# Notebook: a minibinder against the acetyltransferase WcaF

The surface covered here is a mostly greasy patch of helix and loop, rich in aromatic side chains and edged with positive charge. It belongs to the bacterial colanic acid biosynthesis acetyltransferase WcaF, and the binder is a 93-residue minibinder. All structures and binding effects below were computed; none was measured.

Target sequence, WcaF: MNEIDLSKYVNPFGAKHQAIRFIWSIVWALFASWLPRSLGSKWKRFLLRIFGAKIDATAVIYSSARIYYPANLIMEHYSCLASEVNCYNVALVKIGANSTISQGAYLCTASHDINNPLHPLVTAPIVIEDQAWVASGAFVGMGVTIRQGAVVGACAAVFRDVEPWTVVGGNPAKFIKRRVIQDA

Starting binder sequence, the first template: MSPEVARTRARYARQRQQRRREVREMARIYFPLIRRQLERVLEKIKRGASNEEIARELARLIALMRAFTLYVAVQMQIDEDEDEEIERLRRAQ

This is the structural model for those sequences.
Amino acid sequence: MNEIDLSKYVNPFGAKHQAIRFIWSIVWALFASWLPRSLGSKWKRFLLRIFGAKIDATAVIYSSARIYYPANLIMEHYSCLASEVNCYNVALVKIGANSTISQGAYLCTASHDINNPLHPLVTAPIVIEDQAWVASGAFVGMGVTIRQGAVVGACAAVFRDVEPWTVVGGNPAKFIKRRVIQDA
Amino acid sequence: MSPEVARTRARYARQRQQRRREVREMARIYFPLIRRQLERVLEKIKRGASNEEIARELARLIALMRAFTLYVAVQMQIDEDEDEEIERLRRAQ
């Protein structure tokens, strides 16, 4: 009979990765997180870029957003990480053009293998395609692609890809309706 | 490019150059203050000051660093606002 024993858990990250992440957490805390909401967007993008992020000049990152590892972040034009977003990007997170990750949403690129008694870390990238909307408090699991124009409803928990131009909601998230963009 | 957009772009370029000079002058004011405050922290540690006293001096150092950071962040925001305005004017052509 297999038994869960977490005393044998092995951290998969090397010392260099851990040092960079620790330094990043200090840099953001000291020089960015206290800025008013969206103030200093260019300064914040500068900080993220020197730690390896690929961020378009028009992207917006709120000061209270948390980015685990800048080198694993890509943000296209007019994309947004809103307040209190947890971008847990152990693996790559790409946020497409004109896509918004709303207040308090959680992009989680990692999990643990629950069927292995050592619960080793498992990671997979998250891709948010263009014109998508991840609403407030939503959870997006590892390896998920939120396709073009899709909407993840508030507080939804998404564990599978979301089809283009659809709205999903609930936990686990399910199809609600198609998204129709009104004429201007 | 319209003459109006060209004139605005030239004006913003001059203003941006002036802001860069002002940032350099502000750095000349702040960096000696930061260095002096850092030396004060180190002296307190060397003399065996209490953790509370060291923390107070360290907080003052952090506040100075944050004040200069805020100044720079604001100047960079003004640069961005200018770029957005130029784009708005170009699109209105």
């Amino acid at each position: 009979m297999n038994e869960i024993d977490l005393s044998k858990y092995v951290n998969p990250f090397g010392a260099k990765h851990q040092a960079i992440r620790f330094i990043w957490s200090i840099v953001w805390a000291l020089f960015a997180s206290w800025l008013p909401r969206s103030l200093g967007s260019k300064w914040k993008r500068f900080l993220l870029r020197i730690f390896g992020a690929k961020i378009d000049a028009t992207a917006v990152i709120y000061s209270s957003a948390r980015i685990y590892y800048p080198a694993n972040l890509i943000m296209e034009h007019y994309s947004c990480l809103a307040s209190e977003v947890n971008c847990y990007n152990v693996a790559l997170v790409k946020i497409g053009a004109n896509s918004t990750i709303s207040q308090g949403a959680y992009l989680c690129t990692a999990s643990h293998d629950i069927n292995n008694p050592l619960h080793p870390l498992v990671t997979a990238p998250i891709v948010i395609e263009d014109q998508a909307w991840v609403a407030s408090g939503a959870f997006v699991g590892m390896g998920v692609t939120i396709r073009q124009g899709a909407v993840v409803g508030a507080c939804a928990a998404v564990f599978r890809d979301v089809e283009p131009w659809t709205v999903v909601g609930g936990n686990p998230a399910k199809f609600i309706k198609r998204r129709v963009i009104q004429d201007a | 490019m319209s003459p109006e957009v060209a004139r605005t772009r030239a004006r913003y370029a001059r203003q941006r150059q002036q802001r860069r000079r002002e940032v350099r002058e502000m750095a000349r004011i702040y960096f000696p203050l930061i260095r002096r405050q850092l030396e004060r922290v180190l002296e307190k540690i060397k003399r065996g000051a209490s953790n509370e006293e060291i923390a107070r001096e360290l907080a003052r150092l952090i506040a100075l660093m944050r004040a200069f950071t805020l100044y720079v962040a604001v100047q960079m925001q003004i640069d961005e606002d200018e770029d957005e305005e130029i784009e708005r004017l170009r699109r209105a052509q």

On the target, Ala29, Leu30 and Phe31 lie in one helical stretch and Ser41, Lys42, Trp43, Arg45 and Phe46 in another, with Trp34, Leu35, Leu39 and Gly40 in loops between them. The binder meets them with its second helix. There, Ile62, Met65, Thr69, Leu70, Val72, Ala73 and Met76 make mainly nonpolar contacts, while Arg66, Gln77 and Glu80 add polar ones.

## 1. L70V

Leu70, on the binder's second helix, rested against target Trp34. The mutation kept the side chain greasy but made it smaller. The variant ranked lower than the template, which was kept. Val70 had no reliably modelled placement; its smaller side chain probably covered less of the tryptophan.

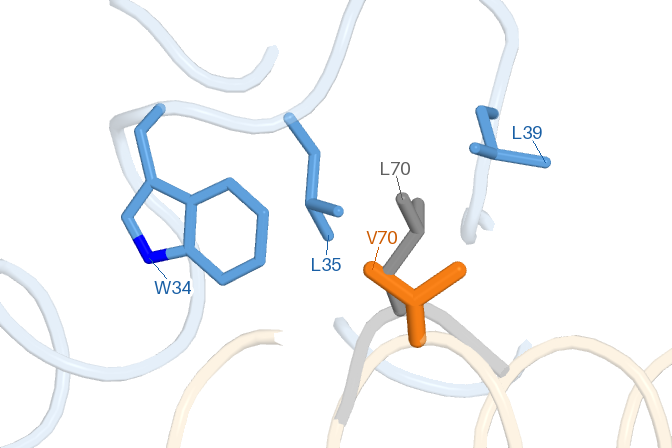
Close-up of L70V, with the old side chain in gray, the new one in orange and target residues Trp34, Leu35 and Leu39 in blue. Only one of the repeated predictions is pictured each time, with dashes for its possible hydrogen bonds; only those that persist from model to model count as bonds in the text.

## 2. Q77V

Binder Gln77 lay against target Leu39, and its side chain hydrogen-bonded to the backbone of Gly40. Valine offered a nonpolar side chain instead. Predicted binding was much weaker, and the template stayed. The model did not settle on a position for Val77, but valine's side chain cannot hydrogen-bond, so the link to Gly40 was probably missed.

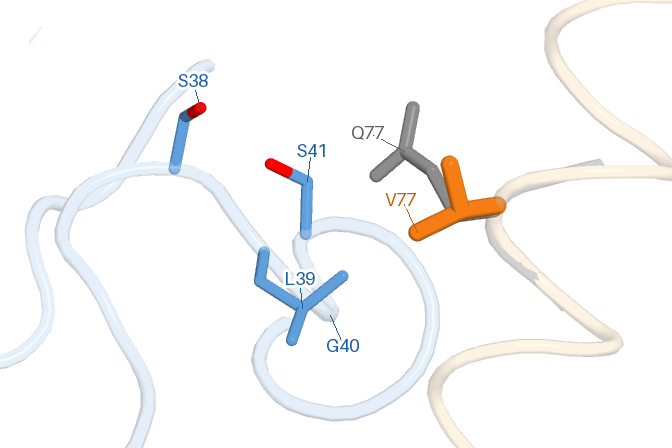
Close-up of Q77V, showing target residues Ser38, Leu39, Gly40 and Ser41.

## 3. M76L

Met76 of the binder sat against Lys42 and Trp43 of the target. Leucine is also nonpolar and similar in size. Predicted binding was essentially unchanged, so the template was retained. Leu76 touched the same two residues, which fits the level result. Binder Asp79 also gained a salt bridge with Lys42, and Glu80 a hydrogen bond to that residue's backbone, yet neither brought a visible gain.

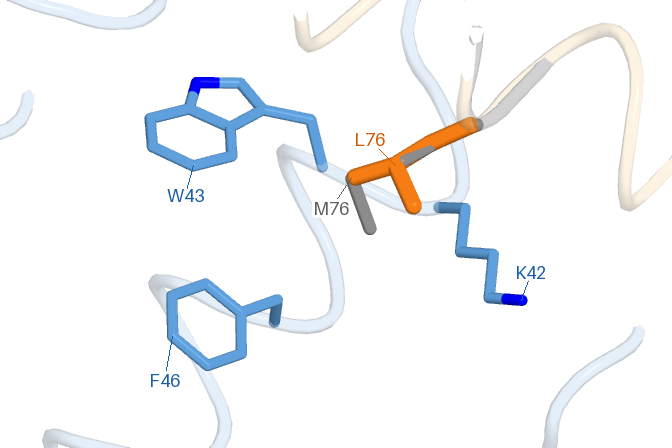
Close-up of M76L, showing target residues Lys42, Trp43 and Phe46.

## 4. L70T

This mutation returned to Leu70 and its contact with target Trp34, putting in a small side chain with a hydroxyl group. The predicted loss was large, and the template did not change. Thr70 could not be placed with confidence. It is both smaller and more polar than leucine, a likely handicap beside an aromatic ring.

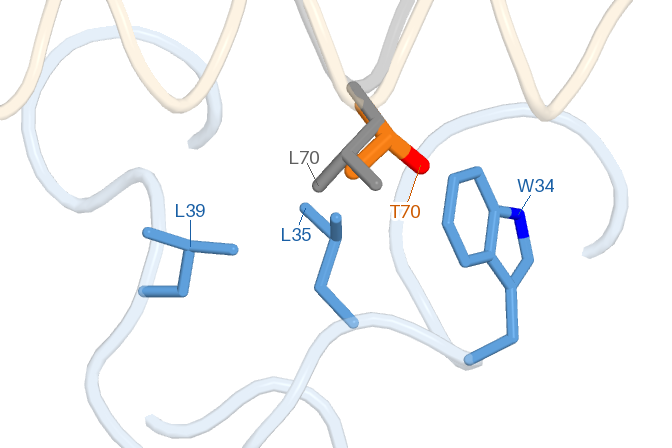
Close-up of L70T, showing target residues Trp34, Leu35 and Leu39.

## 5. R66W

Binder Arg66 hydrogen-bonded through its side chain to the backbone of target Ala29 and Leu30, and also lay against Trp34. Tryptophan replaced a long charged side chain with a bulky aromatic one. The variant ranked far lower and was set aside. No dependable position emerged for Trp66. It lacks arginine's charge and much of its hydrogen-bonding capacity, which probably cost the backbone contacts.

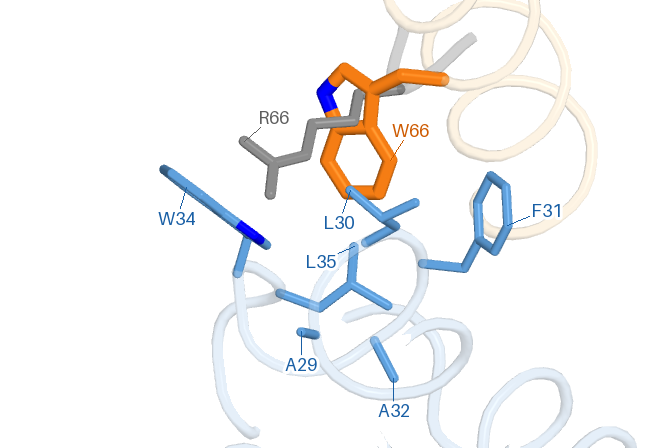
Close-up of R66W, showing target residues Ala29, Leu30, Phe31, Ala32, Trp34 and Leu35.

## 6. T69L

Thr69 faced three aromatic residues of the target: Phe31, Trp34 and Trp43. Leucine was larger and fully nonpolar. Despite the greasy surroundings, it was predicted to weaken binding severely, and the template stood. The pose of Leu69 was uncertain, so the contacts do not settle the cause; the extra bulk may not have fitted among the three rings.

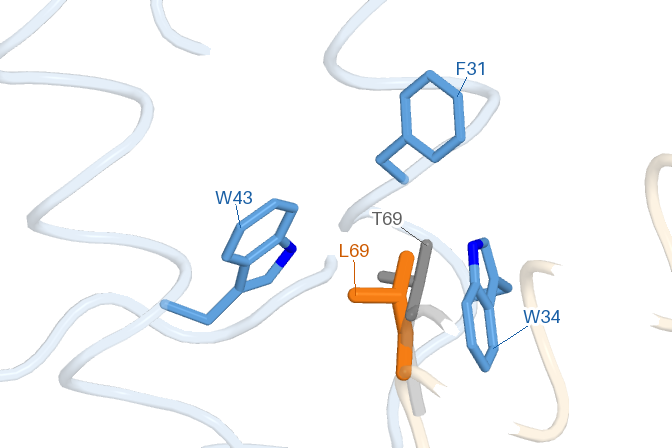
Close-up of T69L, showing target residues Phe31, Trp34 and Trp43.

## 7. M76Q

Met76, in contact with target Lys42 and Trp43, was next exchanged for glutamine, which is similar in length but polar. Predicted binding was weaker, and the template remained in place. Gln76 was not confidently positioned. Its polar amide was probably a poorer partner for the tryptophan than methionine's nonpolar chain.

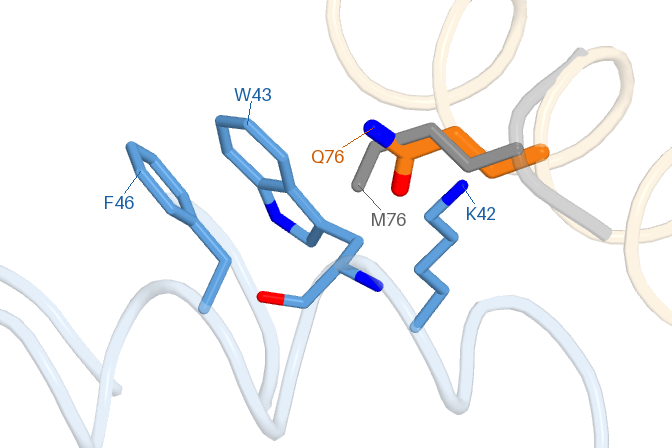
Close-up of M76Q, showing target residues Lys42, Trp43 and Phe46.

## 8. M65D

Binder Met65 pressed against target Phe31. Aspartate brought a short, negatively charged side chain to that spot. The variant fell far below the template and was not kept. The model gave no trustworthy placement for Asp65, and a charge facing a nonpolar ring is a likely reason for the loss.

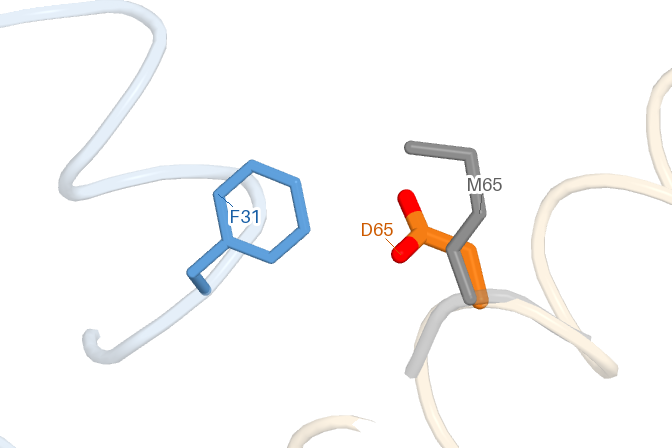
Close-up of M65D, with the variant laid onto the earlier design's pose and target residue Phe31 shown.

## 9. Q77D

At position 77, glutamine still touched target Leu39 and hydrogen-bonded to the backbone of Gly40. Aspartate is shorter and negatively charged. It was predicted to strengthen binding, and the variant became the new template. Asp77 hydrogen-bonded to the backbone of both Gly40 and Ser41 and lay against Gly40, although binder Val72 lost its contact with Trp43. The additional backbone hydrogen bond probably helped.

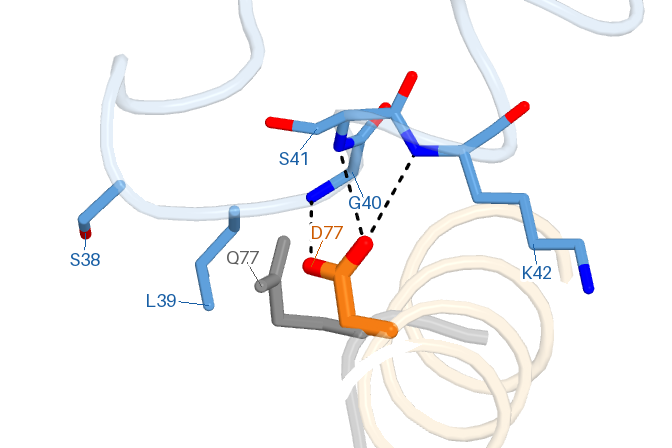
Close-up of Q77D, showing target residues Ser38, Leu39, Gly40, Ser41 and Lys42.

## 10. N51D

Asn51 sits on the binder's second helix, but it had no steady contact with the target. The mutation replaced a neutral side chain with a negatively charged one. The variant ranked higher and was carried forward as the template. Asp51 made no steady contact either. Val72 regained Trp43, while binder Arg16 and Arg20 came near Lys42, a pairing of like charges that should not help. The contacts leave the gain largely unexplained; a longer-range pull between the new negative charge and the target's basic residues is only a possibility.

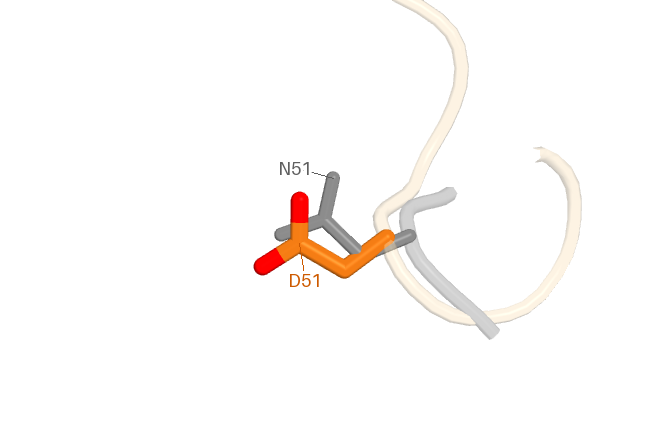
Close-up of N51D, where no target residue is close enough to be drawn.

## 11. E80S

Binder Glu80 formed a salt bridge with target Arg45. Serine removed the charge and shortened the side chain. The ranking hardly moved, and the template was kept. Ser80 hydrogen-bonded to Arg45, which may have made up for the lost salt bridge.

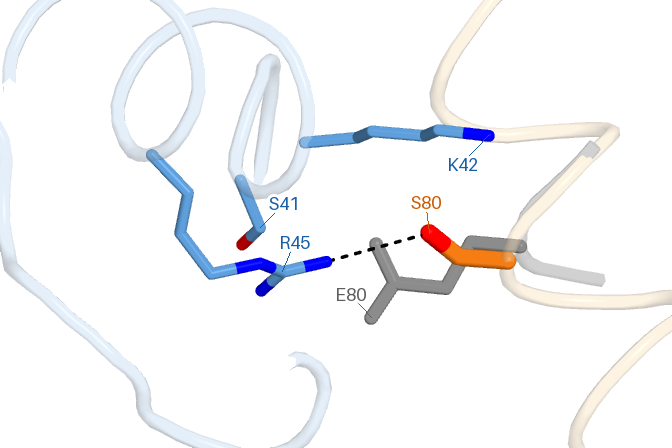
Close-up of E80S, showing target residues Ser41, Lys42 and Arg45.

## 12. M76E

Here Met76, still against target Lys42 and Trp43, gave way to glutamate, a negatively charged side chain close to a lysine. Predicted binding was far weaker, and the template went unchanged. Glu76 had no confident placement. Any attraction to Lys42 evidently did not compensate, probably because a charged group suits the neighboring tryptophan poorly.

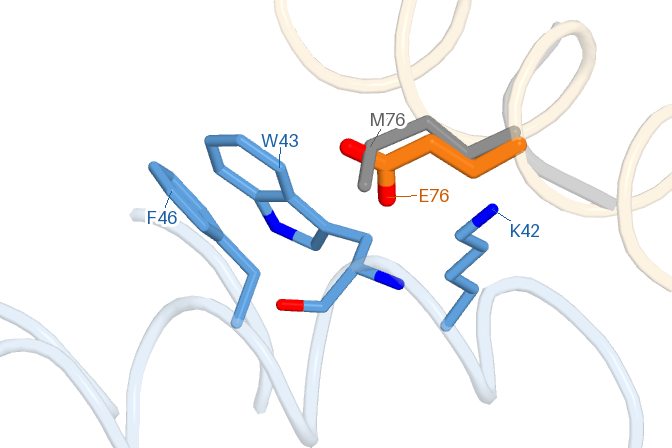
Close-up of M76E, with the variant laid onto the earlier design's pose and target residues Lys42, Trp43 and Phe46 shown.

## 13. R66L

Arg66 still held the backbone of target Ala29 and Leu30 through side-chain hydrogen bonds and lay against Trp34. Leucine kept a nonpolar side chain there but no polar group. The predicted loss was large, and the variant was dropped. Leu66 was not reliably placed; since its side chain cannot hydrogen-bond, the backbone contacts were probably what was missed.

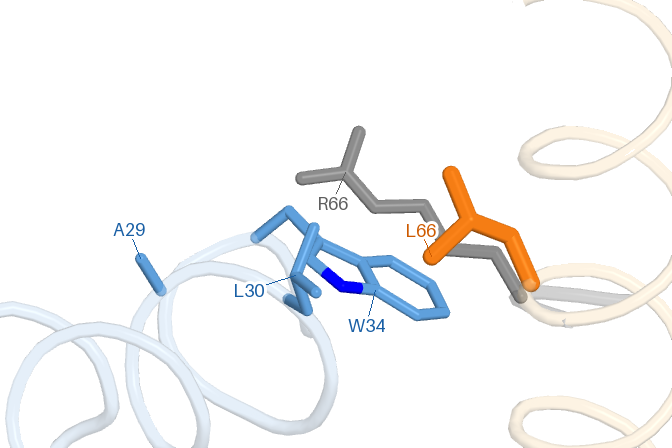
Close-up of R66L, showing target residues Ala29, Leu30 and Trp34.

## 14. E80D

Glu80 and its salt bridge with target Arg45 came up again, this time with aspartate, which has the same charge on a shorter side chain. Predicted binding was stronger, and this variant became the template. Asp80 kept the salt bridge with Arg45. Because the listed contact was the same, it does not explain the gain; the shorter side chain may simply have fitted better.

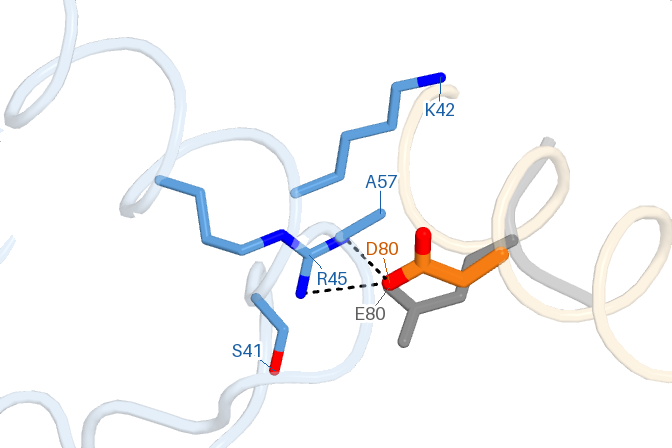
Close-up of E80D, showing target residues Ser41, Lys42, Arg45 and Ala57.

## 15. L70F

Leu70 contacted target Trp34 as before, and phenylalanine put a larger, aromatic side chain in its place. The variant ranked level with the template, which was retained. Phe70 touched Leu35 and Leu39 as well as Trp34. Its nonpolar bulk evidently suited the site, but the wider contact brought no predicted advantage.

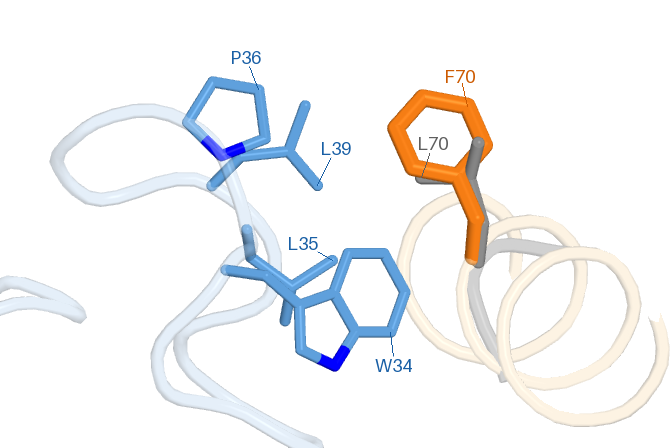
Close-up of L70F, showing target residues Trp34, Leu35, Pro36 and Leu39.

## 16. D77H

Asp77, now part of the template, hydrogen-bonded to the backbone of target Gly40 and Ser41 and lay against Gly40. Histidine is larger and lacks the negative charge. Predicted binding was weaker, so Asp77 stayed. His77 kept the Gly40 hydrogen bond and touched Leu39, but lost the one to Ser41, a likely part of the cost.

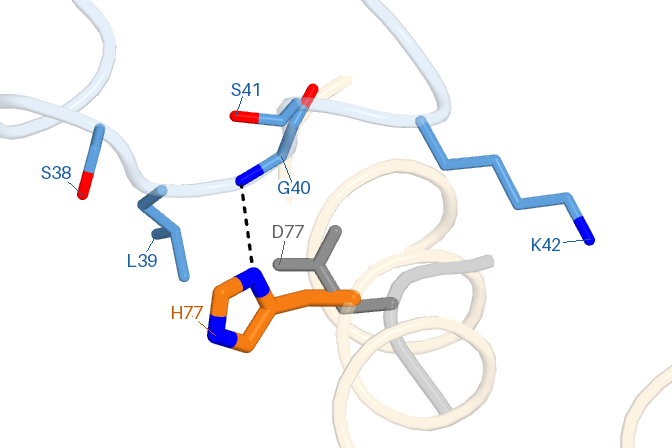
Close-up of D77H, showing target residues Ser38, Leu39, Gly40, Ser41 and Lys42.

## The final design

The best design was the template from E80D, carrying Q77D, N51D and E80D together. It ranked far above the starting binder, and its interface was modelled with confidence.

Final binder sequence: MSPEVARTRARYARQRQQRRREVREMARIYFPLIRRQLERVLEKIKRGASDEEIARELARLIALMRAFTLYVAVQMDIDDDEDEEIERLRRAQ

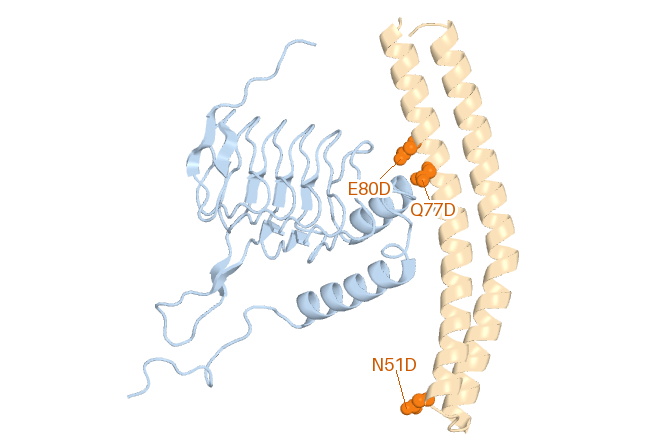
The whole final complex, with the target in pale blue, the binder in pale orange and the side chains that differ from the start as orange spheres.

## What this target wants from a binder

The predictions favor a nonpolar core on the binder's second helix. Position 70 needs a large greasy side chain against Trp34: leucine and phenylalanine ranked alike, while valine and threonine fell behind. Position 76 wants methionine or leucine beside Trp43, not glutamine and still less glutamate. Position 65 should not carry aspartate against Phe31. Threonine is favored at 69, where leucine did badly, so more grease is not always better.

Around this core, polar groups need the right partners. Arginine at 66 is favored for its reach to the backbone of Ala29 and Leu30; neither tryptophan nor leucine replaced it. At 77, aspartate ranked best, ahead of glutamine and histidine, with valine a poor choice beside the exposed backbone of Gly40 and Ser41. At 80, near Arg45, aspartate was preferred, though glutamate and serine ranked about equally, so charge alone does not explain the preference. Aspartate at 51 also helped in the predictions, but without a contact to explain it, that lesson is the least certain to carry over to another binder.